The binder covered a largely nonpolar patch on protein cII, where a helix lies beside a pair of strands and charged residues line the rim.

Target sequence: MNSPDQIKNNIINWISNGDSIYEYHDNDVIIDELCFLERKNRADLVYANGKLTAFEIKSKADSLARWESQCSAYLKVFDAVWLCCHNKHALKSIEVTPKEVGIIIVDDTKSGLAILRDAKINKNIDSYYLSDLLWRIELDELCLENNLKVIKKEKIKEVRTRISNELPIEIIRQKVLQKLKLRYESLSHSSN

Starting binder sequence: SEEEKKDRMDEIAEIFERAMKQAKGDEKSRELIIDVLREAAENNPEYREFLEELLEFFEKEVEQ

The target's helix presented N87, L91, I94 and E95, its strands I105, A114 and L116, and the nearby loops D107, K110 and D118. The binder met this surface mainly with its first two helices. All structures and binding effects described here were computed rather than measured. Each design was compared with the reference, the best design so far, initially the starting binder. Swaps and positions refer to the binder, and the residues they contact belong to the target.

## Design 1: position 51

The swap was L to V at position 51, in the third helix, where leucine grazed target L91. Predicted binding was reduced. Valine kept the marginal contact, and binder F16 gained I94. The contacts did not explain the loss; leucine may have supported the binder's own fold.

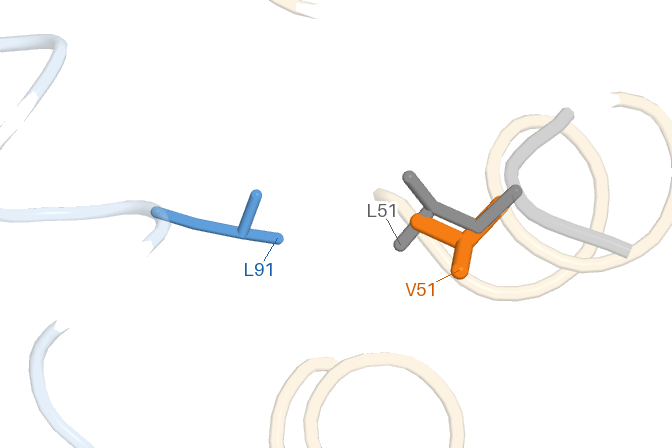
L to V at position 51 near target L91, with the old side chain gray, the new one orange and target residues blue. These views use one predicted model apiece and draw its polar contacts as dashes; the text counts only contacts that most of the models share.

## Design 2: positions 16, 31, 39 and 44

This design combined F to A at position 16, E to D at 31, E to K at 39 and N to D at 44. The old residues had met target L116, K110 (faintly), N87 and L91, respectively. Predicted affinity fell sharply. Of the four, only the lysine kept a contact, brushing N87, and binder D35 lost its salt bridge to K110. Removing the aromatic ring probably cost packing, although no swap was isolated.

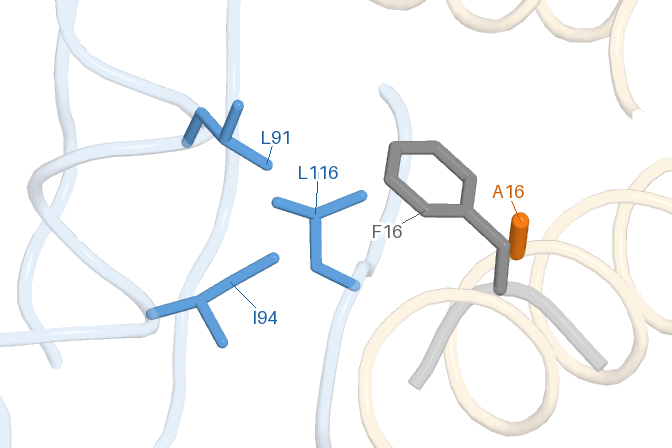
F to A at position 16, with target L91, I94 and L116.

## Design 3: position 8

In the first helix, arginine lay against target E95 before the swap of R to F at position 8. The change was predicted to be beneficial, and this design became the reference. Phenylalanine packed against L91, I94 and E95. Covering that nonpolar stretch apparently outweighed the loss of binder Q22's hydrogen bond to D118 and binder V36's contact with N87.

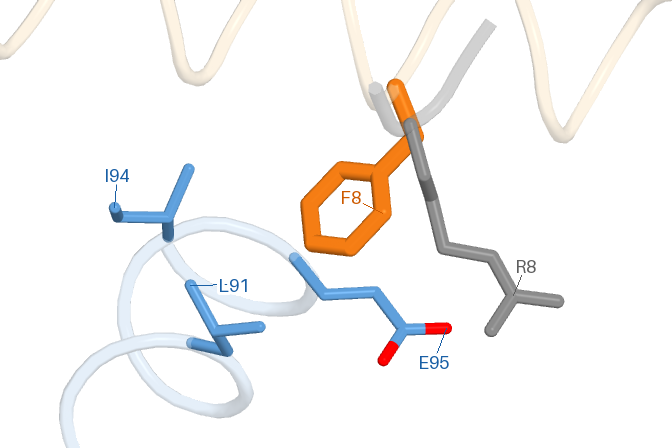
R to F at position 8, with target L91, I94 and E95.

## Design 4: positions 8, 22, 32 and 35

The swaps were F to W at position 8, Q to R at 22, L to M at 32 and D to P at 35. Phenylalanine had covered target L91, I94 and E95, glutamine had grazed D118, leucine had rested on K110 and G112 through A114, and aspartate had paired with K110. Together they were predicted to destabilize the complex severely. Arginine bonded to I115 and D118, and methionine stayed well packed, but tryptophan retained only L91 and proline made no lasting contact. Proline, lacking a backbone NH, may also have disturbed the second helix.

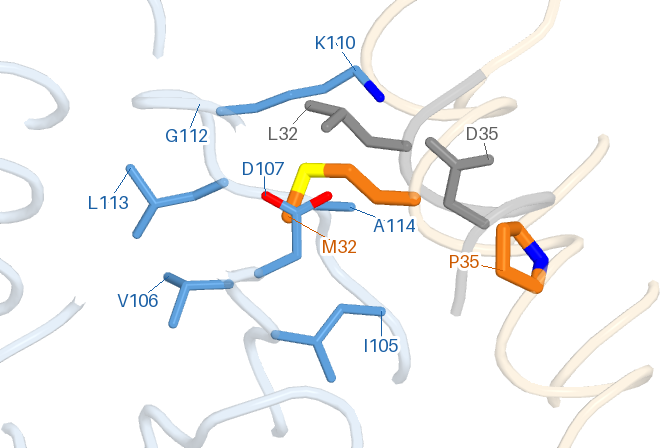
L to M at position 32 and D to P at 35, with target I105, V106, D107, K110, G112, L113 and A114.

## Design 5: positions 31 and 44

E to Q at position 31 altered a residue with no stable target contact, and N to I at 44 a loop residue lying on target L91. The pair was expected to hurt binding. Glutamine remained unengaged, isoleucine only skimmed L91, and binder D35's salt bridge to K110 disappeared. A branched side chain may have fitted the loop poorly.

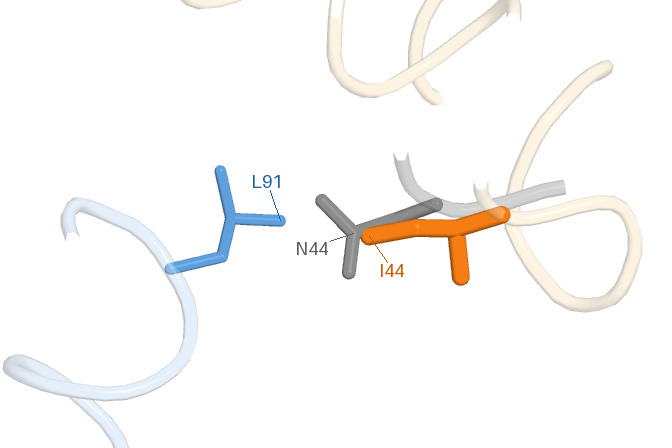
N to I at position 44, with target L91.

## Design 6: positions 12 and 32

Here I to M at position 12 accompanied L to E at 32. Isoleucine had touched target L91, and leucine K110, G112, L113 and A114. Predicted affinity fell. Methionine added I94, while glutamate kept all but K110. Placing a carboxylate against a mostly nonpolar surface was a plausible cost, since it would have to shed water.

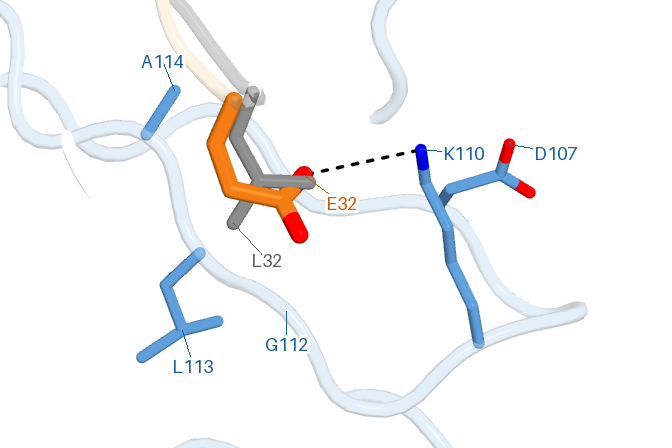
L to E at position 32, with target D107, K110, G112, L113 and A114.

## Design 7: positions 43 and 47

N to D at position 43 was paired with Y to M at 47. Asparagine had brushed target K88, and tyrosine, in a loop, had packed against L91. The result was predicted to be deleterious. Aspartate formed no steady contact despite the nearby lysine, methionine hardly reached L91, and binder F8 lost that residue too. Thinner coverage of L91 was the likely weakness.

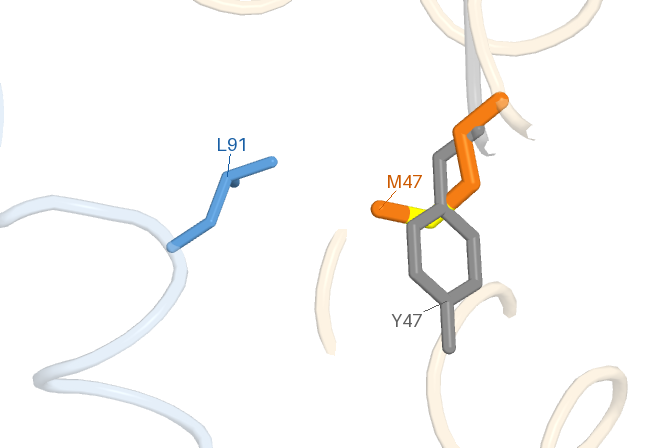
Y to M at position 47, with target L91.

## Design 8: positions 32 and 33

L to E at position 32 came with I to A at 33. Both old residues had packed on target A114, the leucine also on K110, G112 and L113. Predicted binding was greatly reduced. Glutamate hydrogen-bonded to the L113 backbone but left A114, alanine barely reached A114, and binder A19 lost L116. One polar bond seemed a poor exchange for this nonpolar packing.

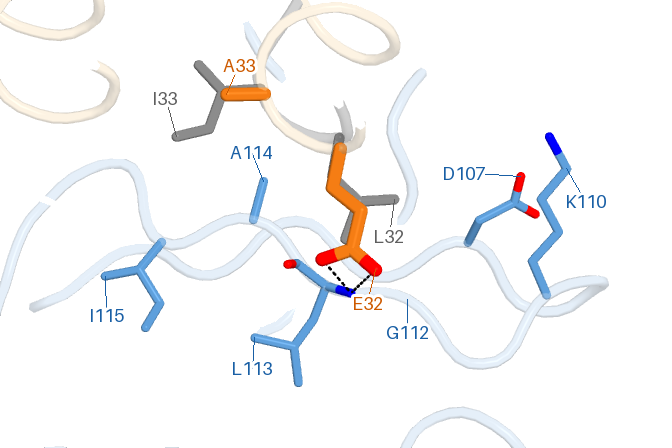
L to E at position 32 and I to A at 33, with target D107, K110, G112, L113, A114 and I115.

## Design 9: positions 9 and 15

The swaps were M to E at position 9, which had no lasting target contact, and I to T at 15, which lay against target I94 and L116. Predicted affinity rose, and both swaps entered the reference. Glutamate stayed clear of the target, threonine kept both contacts, and binder V36 gained L116. The smaller threonine may have let the helices settle closer, but the two effects could not be separated.

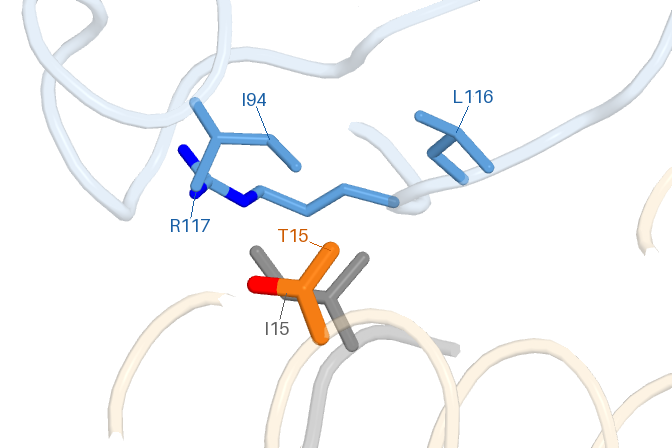
I to T at position 15, with target I94, L116 and R117.

## Design 10: position 22

Q to R at position 22 replaced a residue that only grazed target D118. The swap was predicted to be neutral and was not kept. Arginine packed against D118 and formed a salt bridge with it. At this rim, competition from water probably left the ion pair little net value.

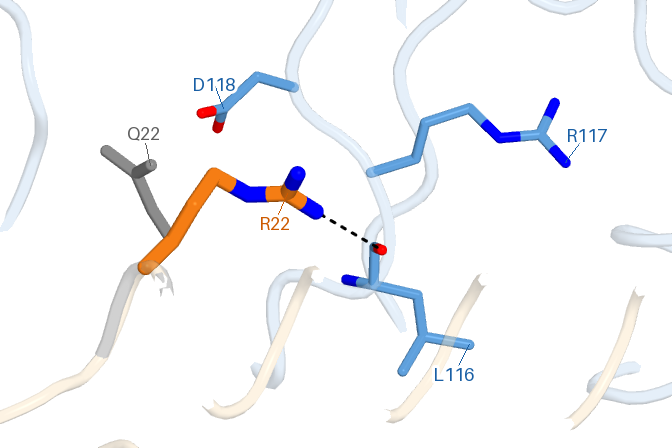
Q to R at position 22, with target L116, R117 and D118.

## Design 11: positions 11 and 35

This design made the swaps E to D at position 11 and D to E at 35. The original glutamate had packed on target I94 and paired with K99, and the aspartate had paired with K110. Predicted binding was essentially unchanged, so the reference stood. The shortened residue 11 kept its salt bridge but lost its packing, while residue 35 gave up K110 and merely brushed D107. Neither lost interaction appeared essential.

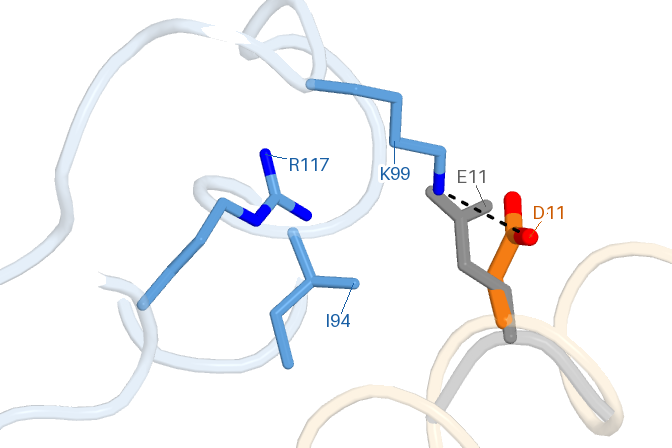
E to D at position 11, with target I94, K99 and R117.

## Design 12: position 33

Before the swap of I to V at position 33, isoleucine lightly touched target A114, I115 and L116. Predicted affinity stayed about level, and the reference was retained. Valine made the same light contacts, suggesting that the extra carbon had contributed little.

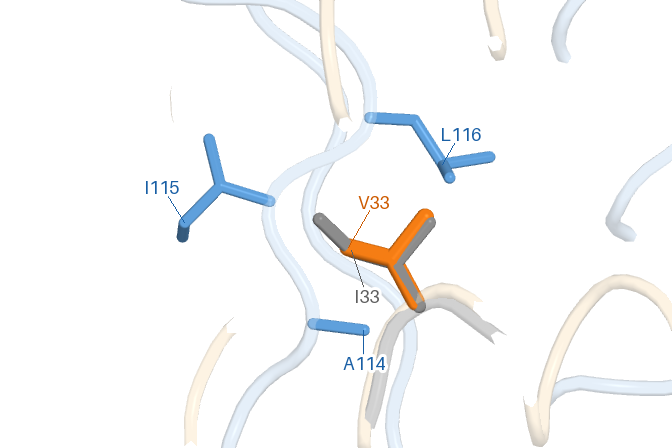
I to V at position 33, with target A114, I115 and L116.

## Design 13: position 44

N to F at position 44 was the sole swap, at the loop residue resting on target L91. It was predicted to be strongly deleterious. Phenylalanine still packed there, but binder Y47 lost L91 and binder V36 lost L116. The ring may have crowded its neighbors, or the loop may have relied on asparagine for its shape, as the earlier replacements also suggested.

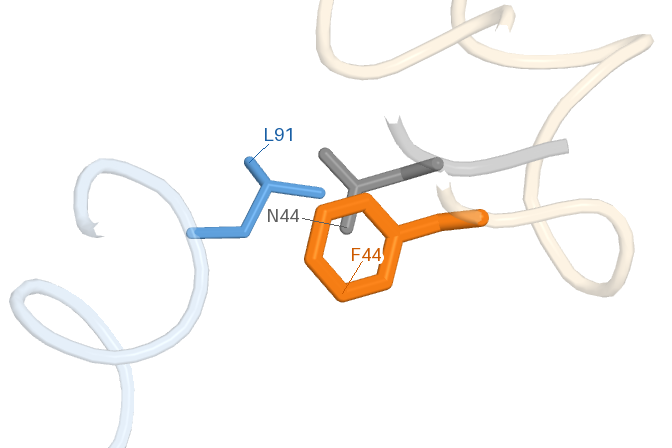
N to F at position 44, with target L91.

## Design 14: positions 16 and 47

Two aromatic residues changed, F to I at position 16 and Y to W at 47. They had packed against target L116 and L91, respectively. The combination was predicted to destabilize the complex. Tryptophan held L91, but isoleucine scarcely reached L116, which binder V36 also lost. As with alanine earlier, a smaller residue at 16 probably left L116 too exposed.

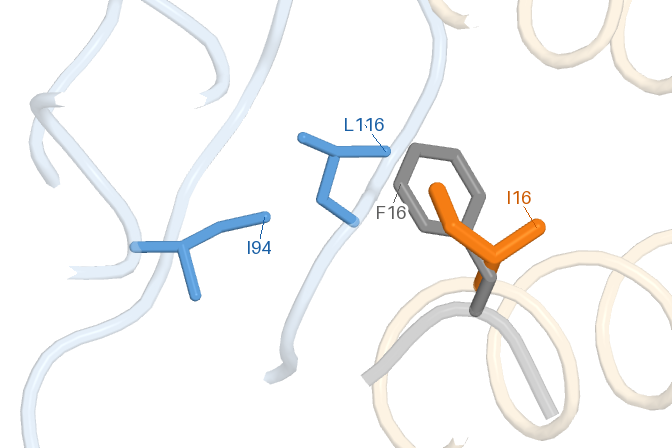
F to I at position 16, with target I94 and L116.

## Design 15: positions 8, 43, 44 and 47

The design joined F to W at position 8, N to S at 43, N to T at 44 and Y to W at 47. Residues 8, 44 and 47 had all packed on target L91, residue 8 also on I94 and E95, while residue 43 had skimmed N87 and K88. A steep fall in affinity was predicted. Tryptophan at 8 again missed I94, and the other three lost steady contact. Disengagement of the loop likely contributed, though no single swap could be blamed.

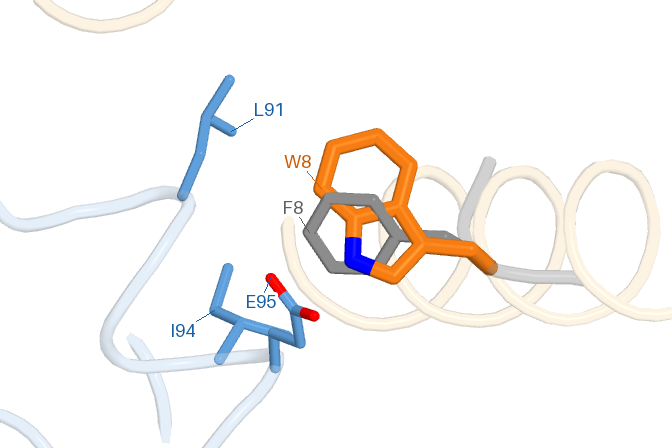
F to W at position 8, with target L91, I94 and E95.

## Design 16: positions 11 and 51

E to D at position 11 was combined with L to R at 51. Glutamate had engaged target I94 and K99, and leucine had grazed L91. These swaps were expected to hurt binding badly. Aspartate kept only the K99 salt bridge, and arginine made no stable contact. Since the same aspartate had been tolerated in design 11, suspicion fell on arginine, which may have disrupted the binder's core.

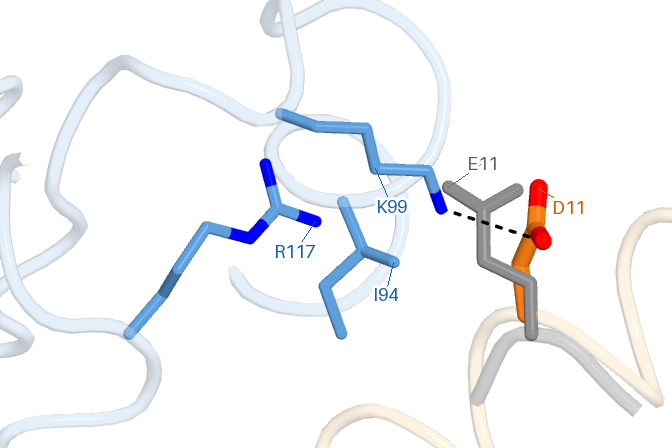
E to D at position 11, with target I94, K99 and R117.

## Design 17: position 15

T to R at position 15 changed a residue seated against target I94 and L116. Predicted binding was reduced. Arginine kept both contacts but also pressed against R117, bringing two positive charges together, and binder V36 lost I105 and L116. Repulsion and bulk probably both counted against it.

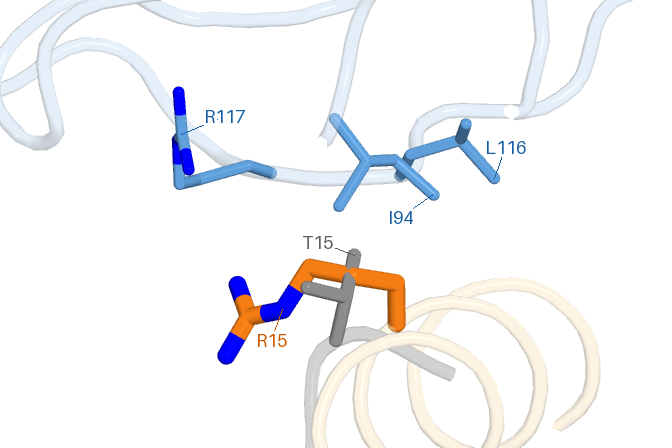
T to R at position 15, with target I94, L116 and R117.

## Design 18: positions 11, 29, 35 and 36

The swaps were E to L at position 11, S to A at 29, D to K at 35 and V to T at 36. Glutamate had engaged target I94 and K99, serine had no steady partner, aspartate had paired with K110, and valine had packed on I105 and L116. Predicted binding was improved, and all four were carried forward. Leucine packed on I94, alanine reached A114, lysine formed a salt bridge with D107, and threonine hydrogen-bonded to N87 while keeping I105. Each new side chain suited its partner chemically, but their individual contributions remained unknown.

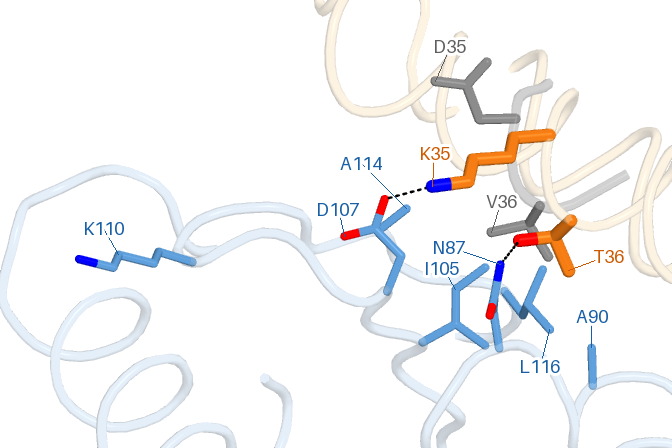
V to T at position 36 and D to K at 35, with target N87, A90, I105, D107, K110, A114 and L116.

## The resulting binder

Design 18, which carried the swaps of designs 3 and 9, was the best overall. Its interface was confidently modelled, and its predicted binding was far better than at the start.

Final sequence: SEEEKKDFEDLIAETFERAMKQAKGDEKARELIIKTLREAAENNPEYREFLEELLEFFEKEVEQ

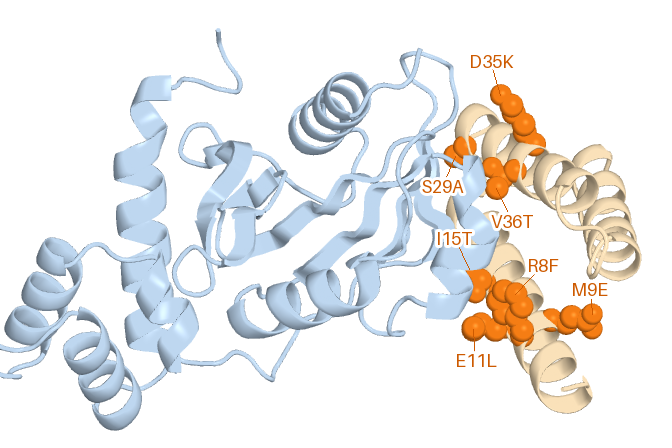
The final complex, with the target pale blue, the binder pale orange and side chains that differ from the start as orange spheres.

The predictions favored close nonpolar coverage of target L91, I94 and L116. Binder F8, the only swap to show a predicted gain alone, did this together with L11, I12, F16, A19, A40 and a compact T15. Over the strands, they favored nonpolar residues: binder L32, A29, and isoleucine or valine at 33. Polar groups fitted where partners awaited them, with binder T36 and E39 at target N87 and binder K35 at target D107, although an added salt bridge to D118 brought no predicted gain.

The predictions argued against arginine at 15, phenylalanine in place of binder N44, and replacing binder L51 despite its slight contact. On the less certain evidence of combined swaps, they also disfavored tryptophan at 8, a smaller residue at 16, glutamate at 32 and proline at 35.